The binder, an antibody Fv, covers two helices and an adjoining loop on a bacterial thiamine-binding protein domain-containing protein. The surface mixes small hydrophobic side chains with charged ones.

Target sequence: MAIVAVSIAPVGEGVSVSPWVARALKVLAAQDRVRYQVGPMFTTLEGDLDEILDLVRAMHEAMFEGGARRVSTVIKIDDRRDRPQTMEEKVAAVERQLQAGDGQGTAASGARPVAQGEQAPEAGQGARDAGARPS

Starting Fv: VH: EVKLEESGGGLVQPGGSLKLSCAASGFTSSAFYNSWVRQTPDKRLELVAATLMFFRNGYYPDSVKGRFTISRDRAKNTLYLQMSSLKSEDTAMYYCTREAFPPDDDRYYWGQGTLVTVSA VL: DIVMTQSQKFMSTSVGDRVTVTCKASQNILNWLAWYQQKPGQSPKGLIYSASNRDSGVPDRFIGSGSGTDFTLTISNVQSGDLAEYFCQQENIAPRTFGAGTKLELK

This is the structural model for those sequences.
């Protein structure tokens, strides 16, 4: 079980990345073995590392088949083998550390009231949440 | 002219096995997503197997998981559905589908279907 | 699984009429909804993708709309060739599930 952050973008294809990000998200939506969560700069994947890399390959190739001539893909792998950890557990560990320090005058407690404009959490633009909320 | 042609349907007894084929011809682009969709006698449509370019595992709903296997022969441009432990509720018209690569092109192709009847 | 509900199993109409077929998703599927047309004795054919985009060769009188959970297919100036069954399908969350269909019949 691995947690992987991925960012995929074409190079030199103009100013808008939303159509390219939508193409990559359609790959992820076509399967249910790897969990994913779209973030503002990266998409986080959780599952079997081999299957995750298959999906990353598919997303990368989808850019070229869509007309890109150069694609930049960044992959960060967190492969924890001492004990399993989910995406949610990883965030919860940080939150416990913030709570444990709360009694010491923690300005950090307000660190996230922005919550990314919880736009009906998925933003009601009628478009899919792209991997990098590029708008 | 692009075309998907299913074959291999027929009458089979419960517990039996059957292998469906779907020959693709005339396509100039790779398939992004291939699937088998069945239409039962009451006209309901259900996806029963899918495969995604580069992804090593097929998708299967719980109703057929462990009994159905999708596979592809790239050299023959043919999609397969291996069915085993067939039940009467598997009786349906089976269609293959193809979604072109890249995936945002949204060109969905359906074959004509092949009938599978599971009856004693 | 996402349940797609087409509440009208049958709809009666006349040539020249305007009809609206509805489809409701059990949870938000953004605009990742397709419409298919199936004429008697034929396989389904793509009609609308991404809720509102017509496939190639589909007449302008077929209009898809909606997002989130509520979607419609409107057929204006119904022709005899439009008498078929219409299915919606979501593509947002695997498995790609279908509505039960709406059959458009001549009055």

Residues are numbered sequentially along each chain, not by an antibody scheme. All structures and changes in binding come from computer prediction, with nothing measured at the bench.

At the outset, heavy-chain CDR-H2 lies across the target's loop (Gln31 to Val34) and its helix from Asp50 onward. CDR-H3 reaches toward target Arg23, Lys26 and Glu65, while the light chain sits near target Ala29. Each mutant is built on the baseline, meaning the best design so far, and compared with it.

The first mutant combines heavy-chain R56K/F101Y/P103Y with light-chain I93T, and predicted affinity falls sharply. No reliable pose emerges, so only the old contacts offer clues. Heavy-chain Arg56 forms salt bridges with target Asp50 and Asp54, which lysine may struggle to span, and Phe101 rests against target Ala62 and Glu65. The other two positions only graze the target. Any of the four could be responsible, and none is kept.

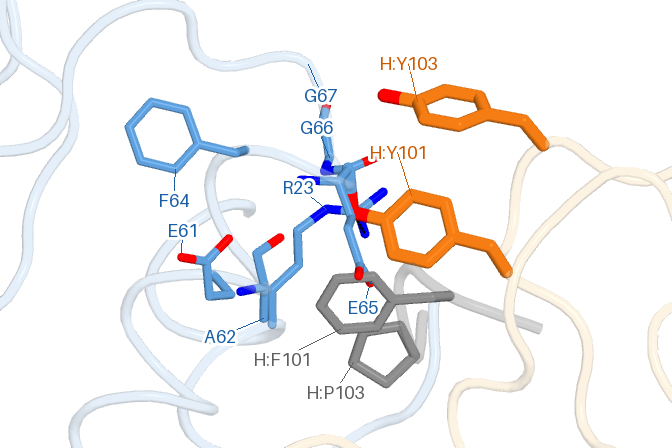
Heavy-chain F101Y/P103Y near target Arg23, Ala62 and Glu65, with old side chains gray, new ones orange and target residues blue. The close-ups each come from a single predicted structure, whose polar contacts are dashed; some don't hold up in repeat predictions, and the text doesn't count them.

Light-chain N92Y, in CDR-L3, has a positive predicted effect. The asparagine only brushes target Ala29 and Tyr36, whereas tyrosine lies against target Ala123 and hydrogen-bonds to its backbone. That added reach may outweigh two heavy-chain losses, the Glu99 bridge to target Lys26 and the Pro102 contact with target Glu65. Ala123 belongs to a probably flexible tail, so treat the explanation cautiously. This mutant becomes the baseline.

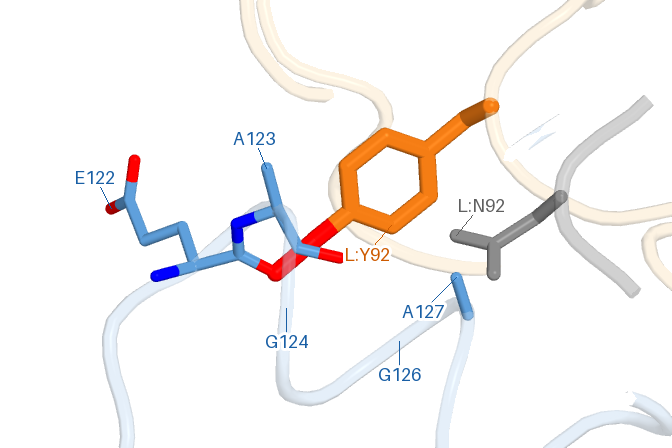
Light-chain N92Y beside target Glu122, Ala123 and Gly124.

With heavy-chain P103G, predicted affinity is essentially unchanged. Neither proline nor glycine holds a lasting contact from this CDR-H3 position, although nearby Phe101 settles against target Ala62. The loop seems to tolerate losing the proline's rigidity, but the baseline stays as it is.

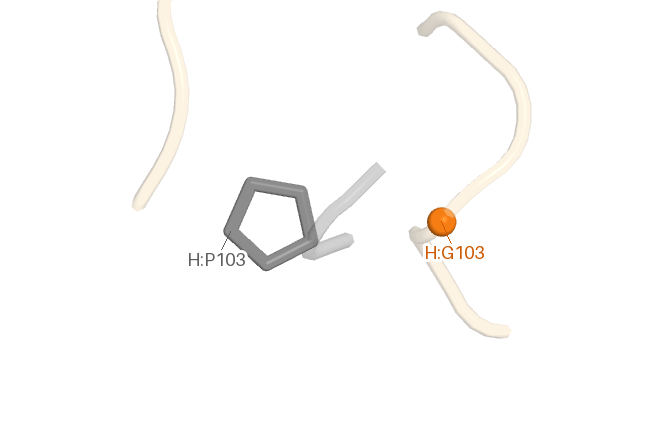
Heavy-chain P103G, with no target residue near enough to be drawn.

Heavy-chain S30R/F101L/P102G together with light-chain I93Q is superior by the score. In CDR-H1, Ser30 hardly reaches target Glu65, while the long, positive arginine bridges to both Glu61 and Glu65. In a shifted pose, heavy-chain Leu101 makes a backbone hydrogen bond with target Arg23, where phenylalanine had only skimmed the surface. Heavy-chain Gly102 and light-chain Gln93 remain marginal. The charge pairing is a plausible contributor, but no replacement is tested alone, and all four carry forward.

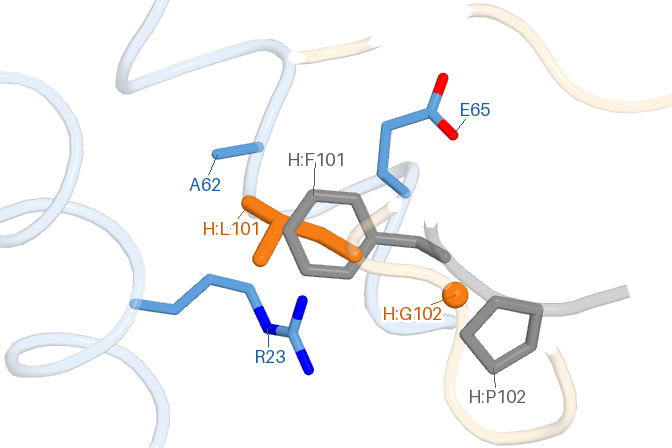
Heavy-chain F101L/P102G near target Arg23, Ala62 and Glu65.

Pairing heavy-chain R56K with light-chain W32E lowers predicted affinity. The lysine keeps a bridge to target Asp54 but loses Asp50, Glu51 and the backbone hydrogen bond. In CDR-L1, glutamate pairs with target Lys26 but gives up the tryptophan's broad contact with Leu25, Lys26 and Ala29. The pose also moves. Keeping or adding a complementary charge apparently does not make up for what the larger side chains supply, so the pair is dropped.

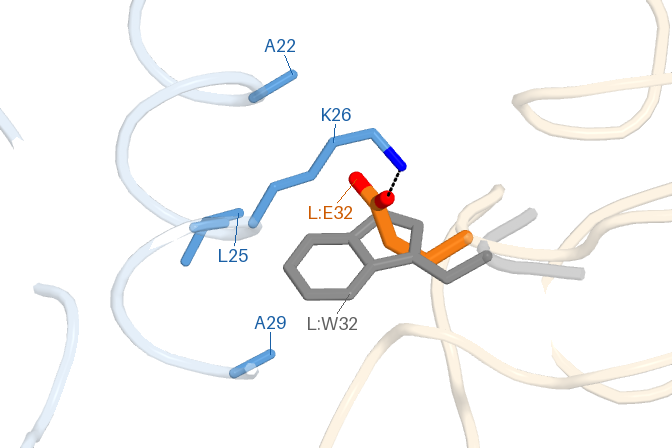
Light-chain W32E facing target Leu25, Lys26 and Ala29.

Next comes heavy-chain L52G with light-chain A94P, for which the predicted effect is strongly negative. The complex has no dependable pose. In the baseline, heavy-chain Leu52 covers target Val27, and light-chain Ala94 touches target Gln31 and shares a backbone-to-backbone hydrogen bond with Ala29. Glycine removes a hydrophobic side chain, while proline restricts the backbone and has no amide hydrogen to donate. Either could be disruptive, and both are discarded.

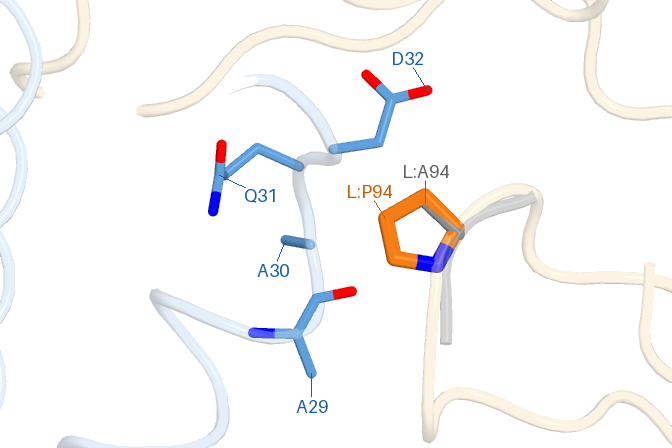
Light-chain A94P near target Ala29 to Asp32, with the mutant laid onto the earlier pose.

For heavy-chain M53N/F54W, the score shows no real difference. Tryptophan covers the same target Arg57, Ala58 and Glu61 as phenylalanine, with some adjustment of the pose, and asparagine loses the methionine's contact with Glu61. This stretch of helix seems to accept either aromatic ring, probably because alanine and the aliphatic stems of its charged neighbours offer an open shelf. The baseline is retained.

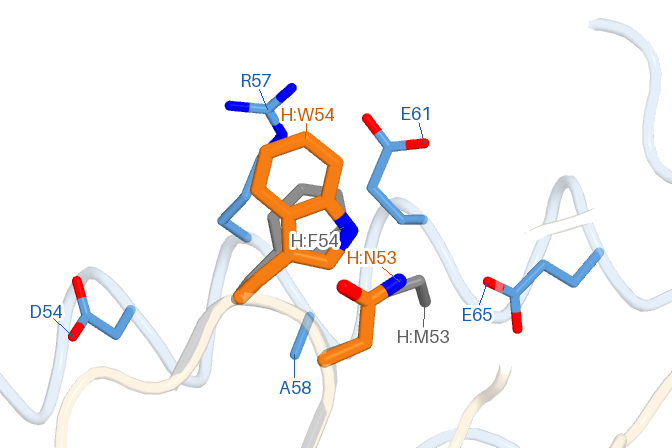
Heavy-chain M53N/F54W by target Arg57, Ala58 and Glu61, with the old binder laid onto the new pose.

Heavy-chain F54D/R56H/Y59R plus light-chain E91I is far inferior by the score. With no trustworthy pose, the reasons are inferred from the baseline. Aspartate replaces a ring with a negative charge near target Glu61, and histidine is shorter than arginine and mostly neutral, a poor partner for target Asp50 and Asp54. The tyrosine against target Asp32 also goes, as does a light-chain glutamate on the fringe of Ala29. None of this is carried forward.

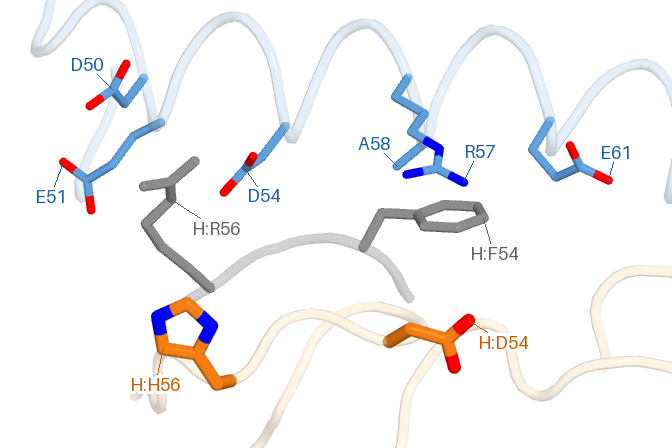
Heavy-chain F54D/R56H near target Asp50, Asp54 and Glu61, with the mutant laid onto the earlier pose.

Predicted affinity holds about level with heavy-chain R30Y/Y59F. Tyr30 loses both glutamate bridges and only grazes target Glu65, while Phe59 lies against target Gln31 instead of Asp32 as the pose shifts. This tempers the earlier charge-pairing explanation: the Arg30 bridges appear dispensable, unless the second replacement compensates. The baseline keeps Arg30 and Tyr59.

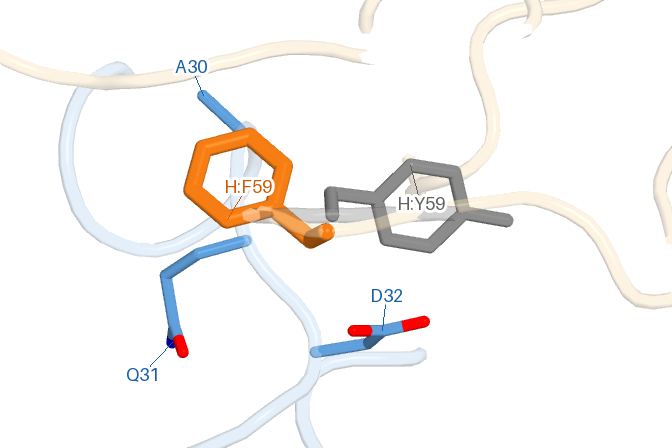
Heavy-chain Y59F beside target Ala30, Gln31 and Asp32, with the old binder laid onto the new pose.

When heavy-chain N57S is joined by light-chain W32F, predicted affinity rises. Serine keeps the asparagine's hydrogen bond to target Glu51 and adds one to Arg33. Phenylalanine still covers target Leu25 and Lys26, though no longer Ala29. In the shifted pose, heavy-chain Leu52 reaches target Ala30, Phe55 reaches Val34, and Glu99 regains its bridge to Lys26, while light-chain Ala94 leaves target Gln31. The two smaller side chains may let the Fv seat more snugly, though their shares cannot be separated. Both enter the baseline.

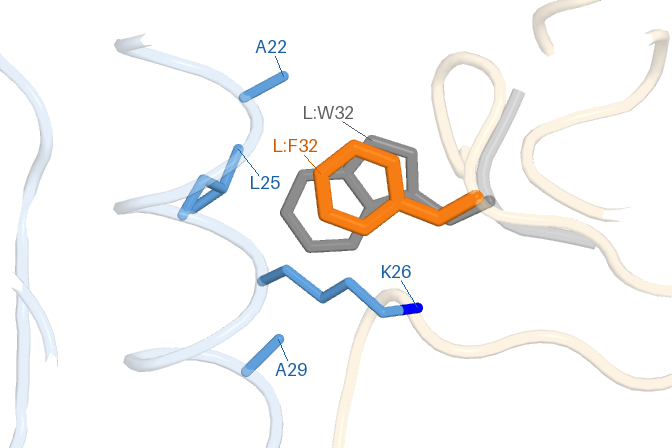
Light-chain W32F next to target Leu25, Lys26 and Ala29.

Heavy-chain A31V/N34M brings a large drop in predicted affinity. Neither original residue has a stable target contact, and methionine makes none either. Valine meets target Glu61, Ala62 and Glu65, with a backbone hydrogen bond to the last. However, three heavy-chain contacts disappear: Phe32 with target Val27, Met53 with Glu61, and Leu101 with Lys26. The branched valine may wedge its neighbours away, or methionine may disturb the loop from within. The mutant is set aside.

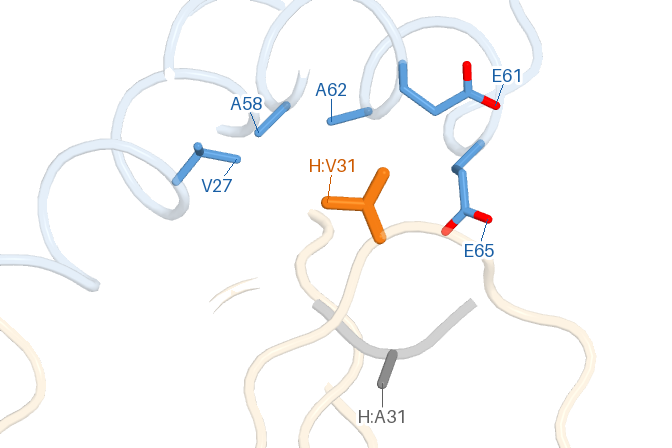
Heavy-chain A31V near target Glu61, Ala62 and Glu65, with the old binder laid onto the new pose.

The predicted effect of heavy-chain F55L/A100S is negative. Phe55 fits between the target's loop and helix, touching Gln31, Arg33, Val34, Glu51 and Leu55. Leucine keeps Gln31 and Leu55 and adds Asp54 but loses the rest, and heavy-chain Arg56 and Ser57 both let go of target Glu51. Position 100 has no persistent contact either way, so the missing ring is the likelier cause. Neither replacement is adopted.

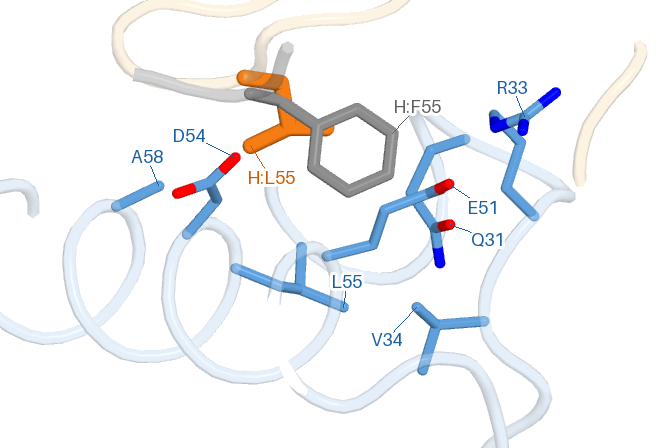
Heavy-chain F55L among target Gln31, Arg33, Val34, Glu51 and Leu55.

Heavy-chain S57T makes little difference to predicted affinity. Threonine still lies against target Arg33 and hydrogen-bonds to Glu51. The hydrogen bond to Arg33 is lost, as is the one between light-chain Ala94 and target Ala29, which suggests that neither is essential. Either small hydroxyl side chain seems to serve, and serine stays.

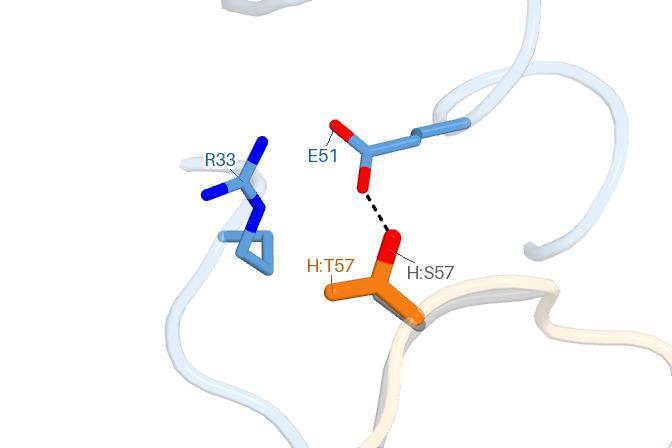
Heavy-chain S57T beside target Arg33 and Glu51.

Combining heavy-chain F32Y/F55L with light-chain Q93T/A94I sends predicted affinity steeply down. The binder no longer finds a convincing pose. Beyond losing the Phe55 ring again, it adds a hydroxyl to the heavy-chain ring that covers target Lys26 and Val27, and puts two branched residues beside target Ala29. The drop exceeds that of the previous F55L mutant, hinting that the other replacements add to it. The baseline stands.

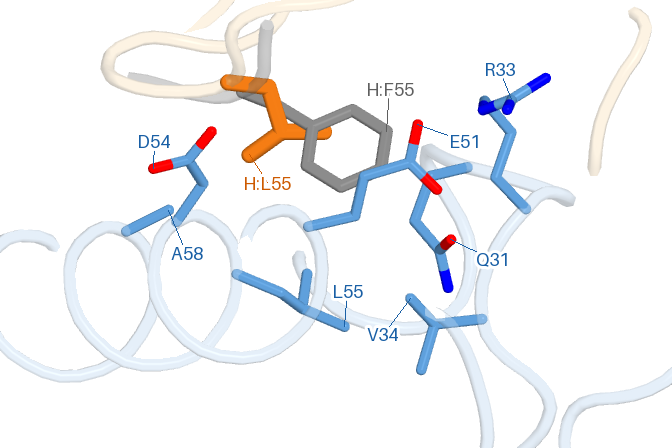
Heavy-chain F55L near target Gln31, Val34, Asp54 and Leu55.

Heavy-chain A31V with light-chain A94I comes out markedly inferior by the score. Valine again meets target Glu61 and Ala62, and again heavy-chain Phe32 and Met53 lose their contacts with target Val27 and Glu61. Isoleucine touches target Ala30 and Gln31 but lacks the backbone bond to Ala29. The shifted pose also takes heavy-chain Leu52 off target Ala30 and brings heavy-chain Arg74 near the like-charged target Arg57. Extra bulk seems to displace existing contacts, and both alanines remain.

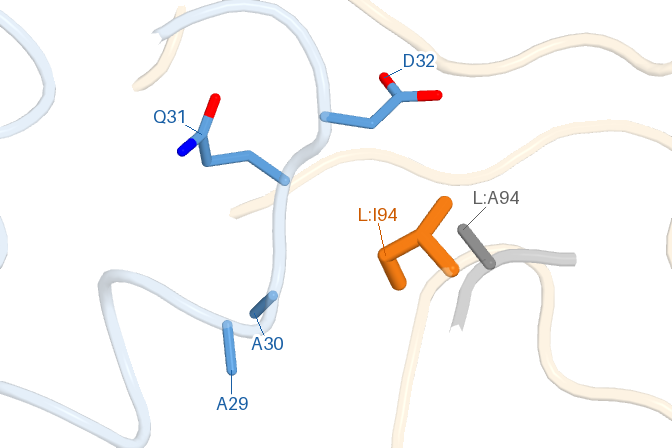
Light-chain A94I near target Ala29, Ala30 and Gln31, with the old binder laid onto the new pose.

With heavy-chain P103G and light-chain A94I, predicted affinity falls a long way. Position 103 remains peripheral, while isoleucine trades the bond to target Ala29 for contact with Ala30. Heavy-chain Leu101 and light-chain Phe32 both lose target Lys26, and heavy-chain Arg30 approaches target Arg57. Since P103G alone was neutral on an earlier baseline, A94I is the main suspect, probably through crowding, given that the threonine-57 design lost the same hydrogen bond harmlessly. The pair is not kept.

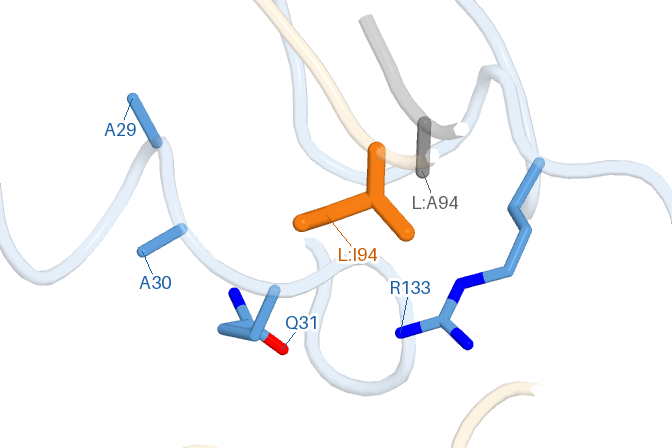
Light-chain A94I by target Ala29, Ala30 and Gln31, with the old binder laid onto the new pose.

The best design overall therefore carries heavy-chain S30R/N57S/F101L/P102G and light-chain W32F/N92Y/I93Q. It is far superior to the start by the score, although its predicted interface is only moderately confident and no longer features the tail contact.

Final Fv: VH: EVKLEESGGGLVQPGGSLKLSCAASGFTSRAFYNSWVRQTPDKRLELVAATLMFFRSGYYPDSVKGRFTISRDRAKNTLYLQMSSLKSEDTAMYYCTREALGPDDDRYYWGQGTLVTVSA VL: DIVMTQSQKFMSTSVGDRVTVTCKASQNILNFLAWYQQKPGQSPKGLIYSASNRDSGVPDRFIGSGSGTDFTLTISNVQSGDLAEYFCQQEYQAPRTFGAGTKLELK

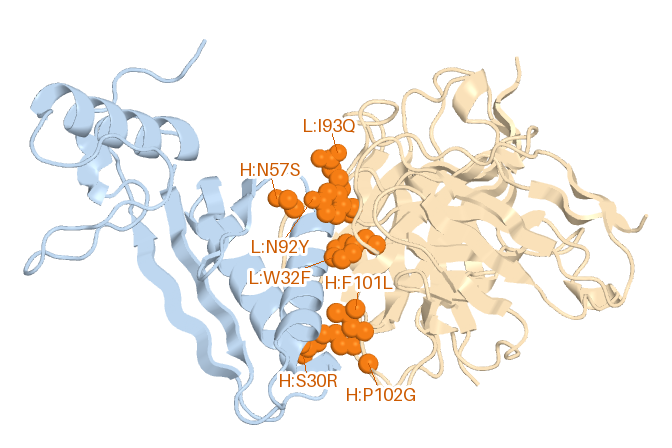
The final complex, with the target pale blue, the binder pale orange and side chains that differ from the start as orange spheres.

For this target, the predictions favor an interface centred on heavy-chain CDR-H2: an aromatic ring at 54 over target Ala58, phenylalanine at 55 between loop and helix, arginine at 56 for target Asp50 and Asp54, and a small hydroxyl at 57 for target Glu51. The other helix suits hydrophobic cover from heavy-chain Phe32, Leu52 and Leu101 and light-chain Phe32, with heavy-chain Glu99 and light-chain Glu91 pairing with target Lys26. Heavy-chain positions 30 and 103 look more permissive.

The predictions also favor keeping alanine at heavy-chain 31 and light-chain 94, since every mutant that enlarges either does much worse, albeit always alongside other replacements. On the same evidence, avoid shortening heavy-chain Arg56, exchanging an interface ring for a charge, or adding bulk that gains a contact while pushing its neighbours off the target.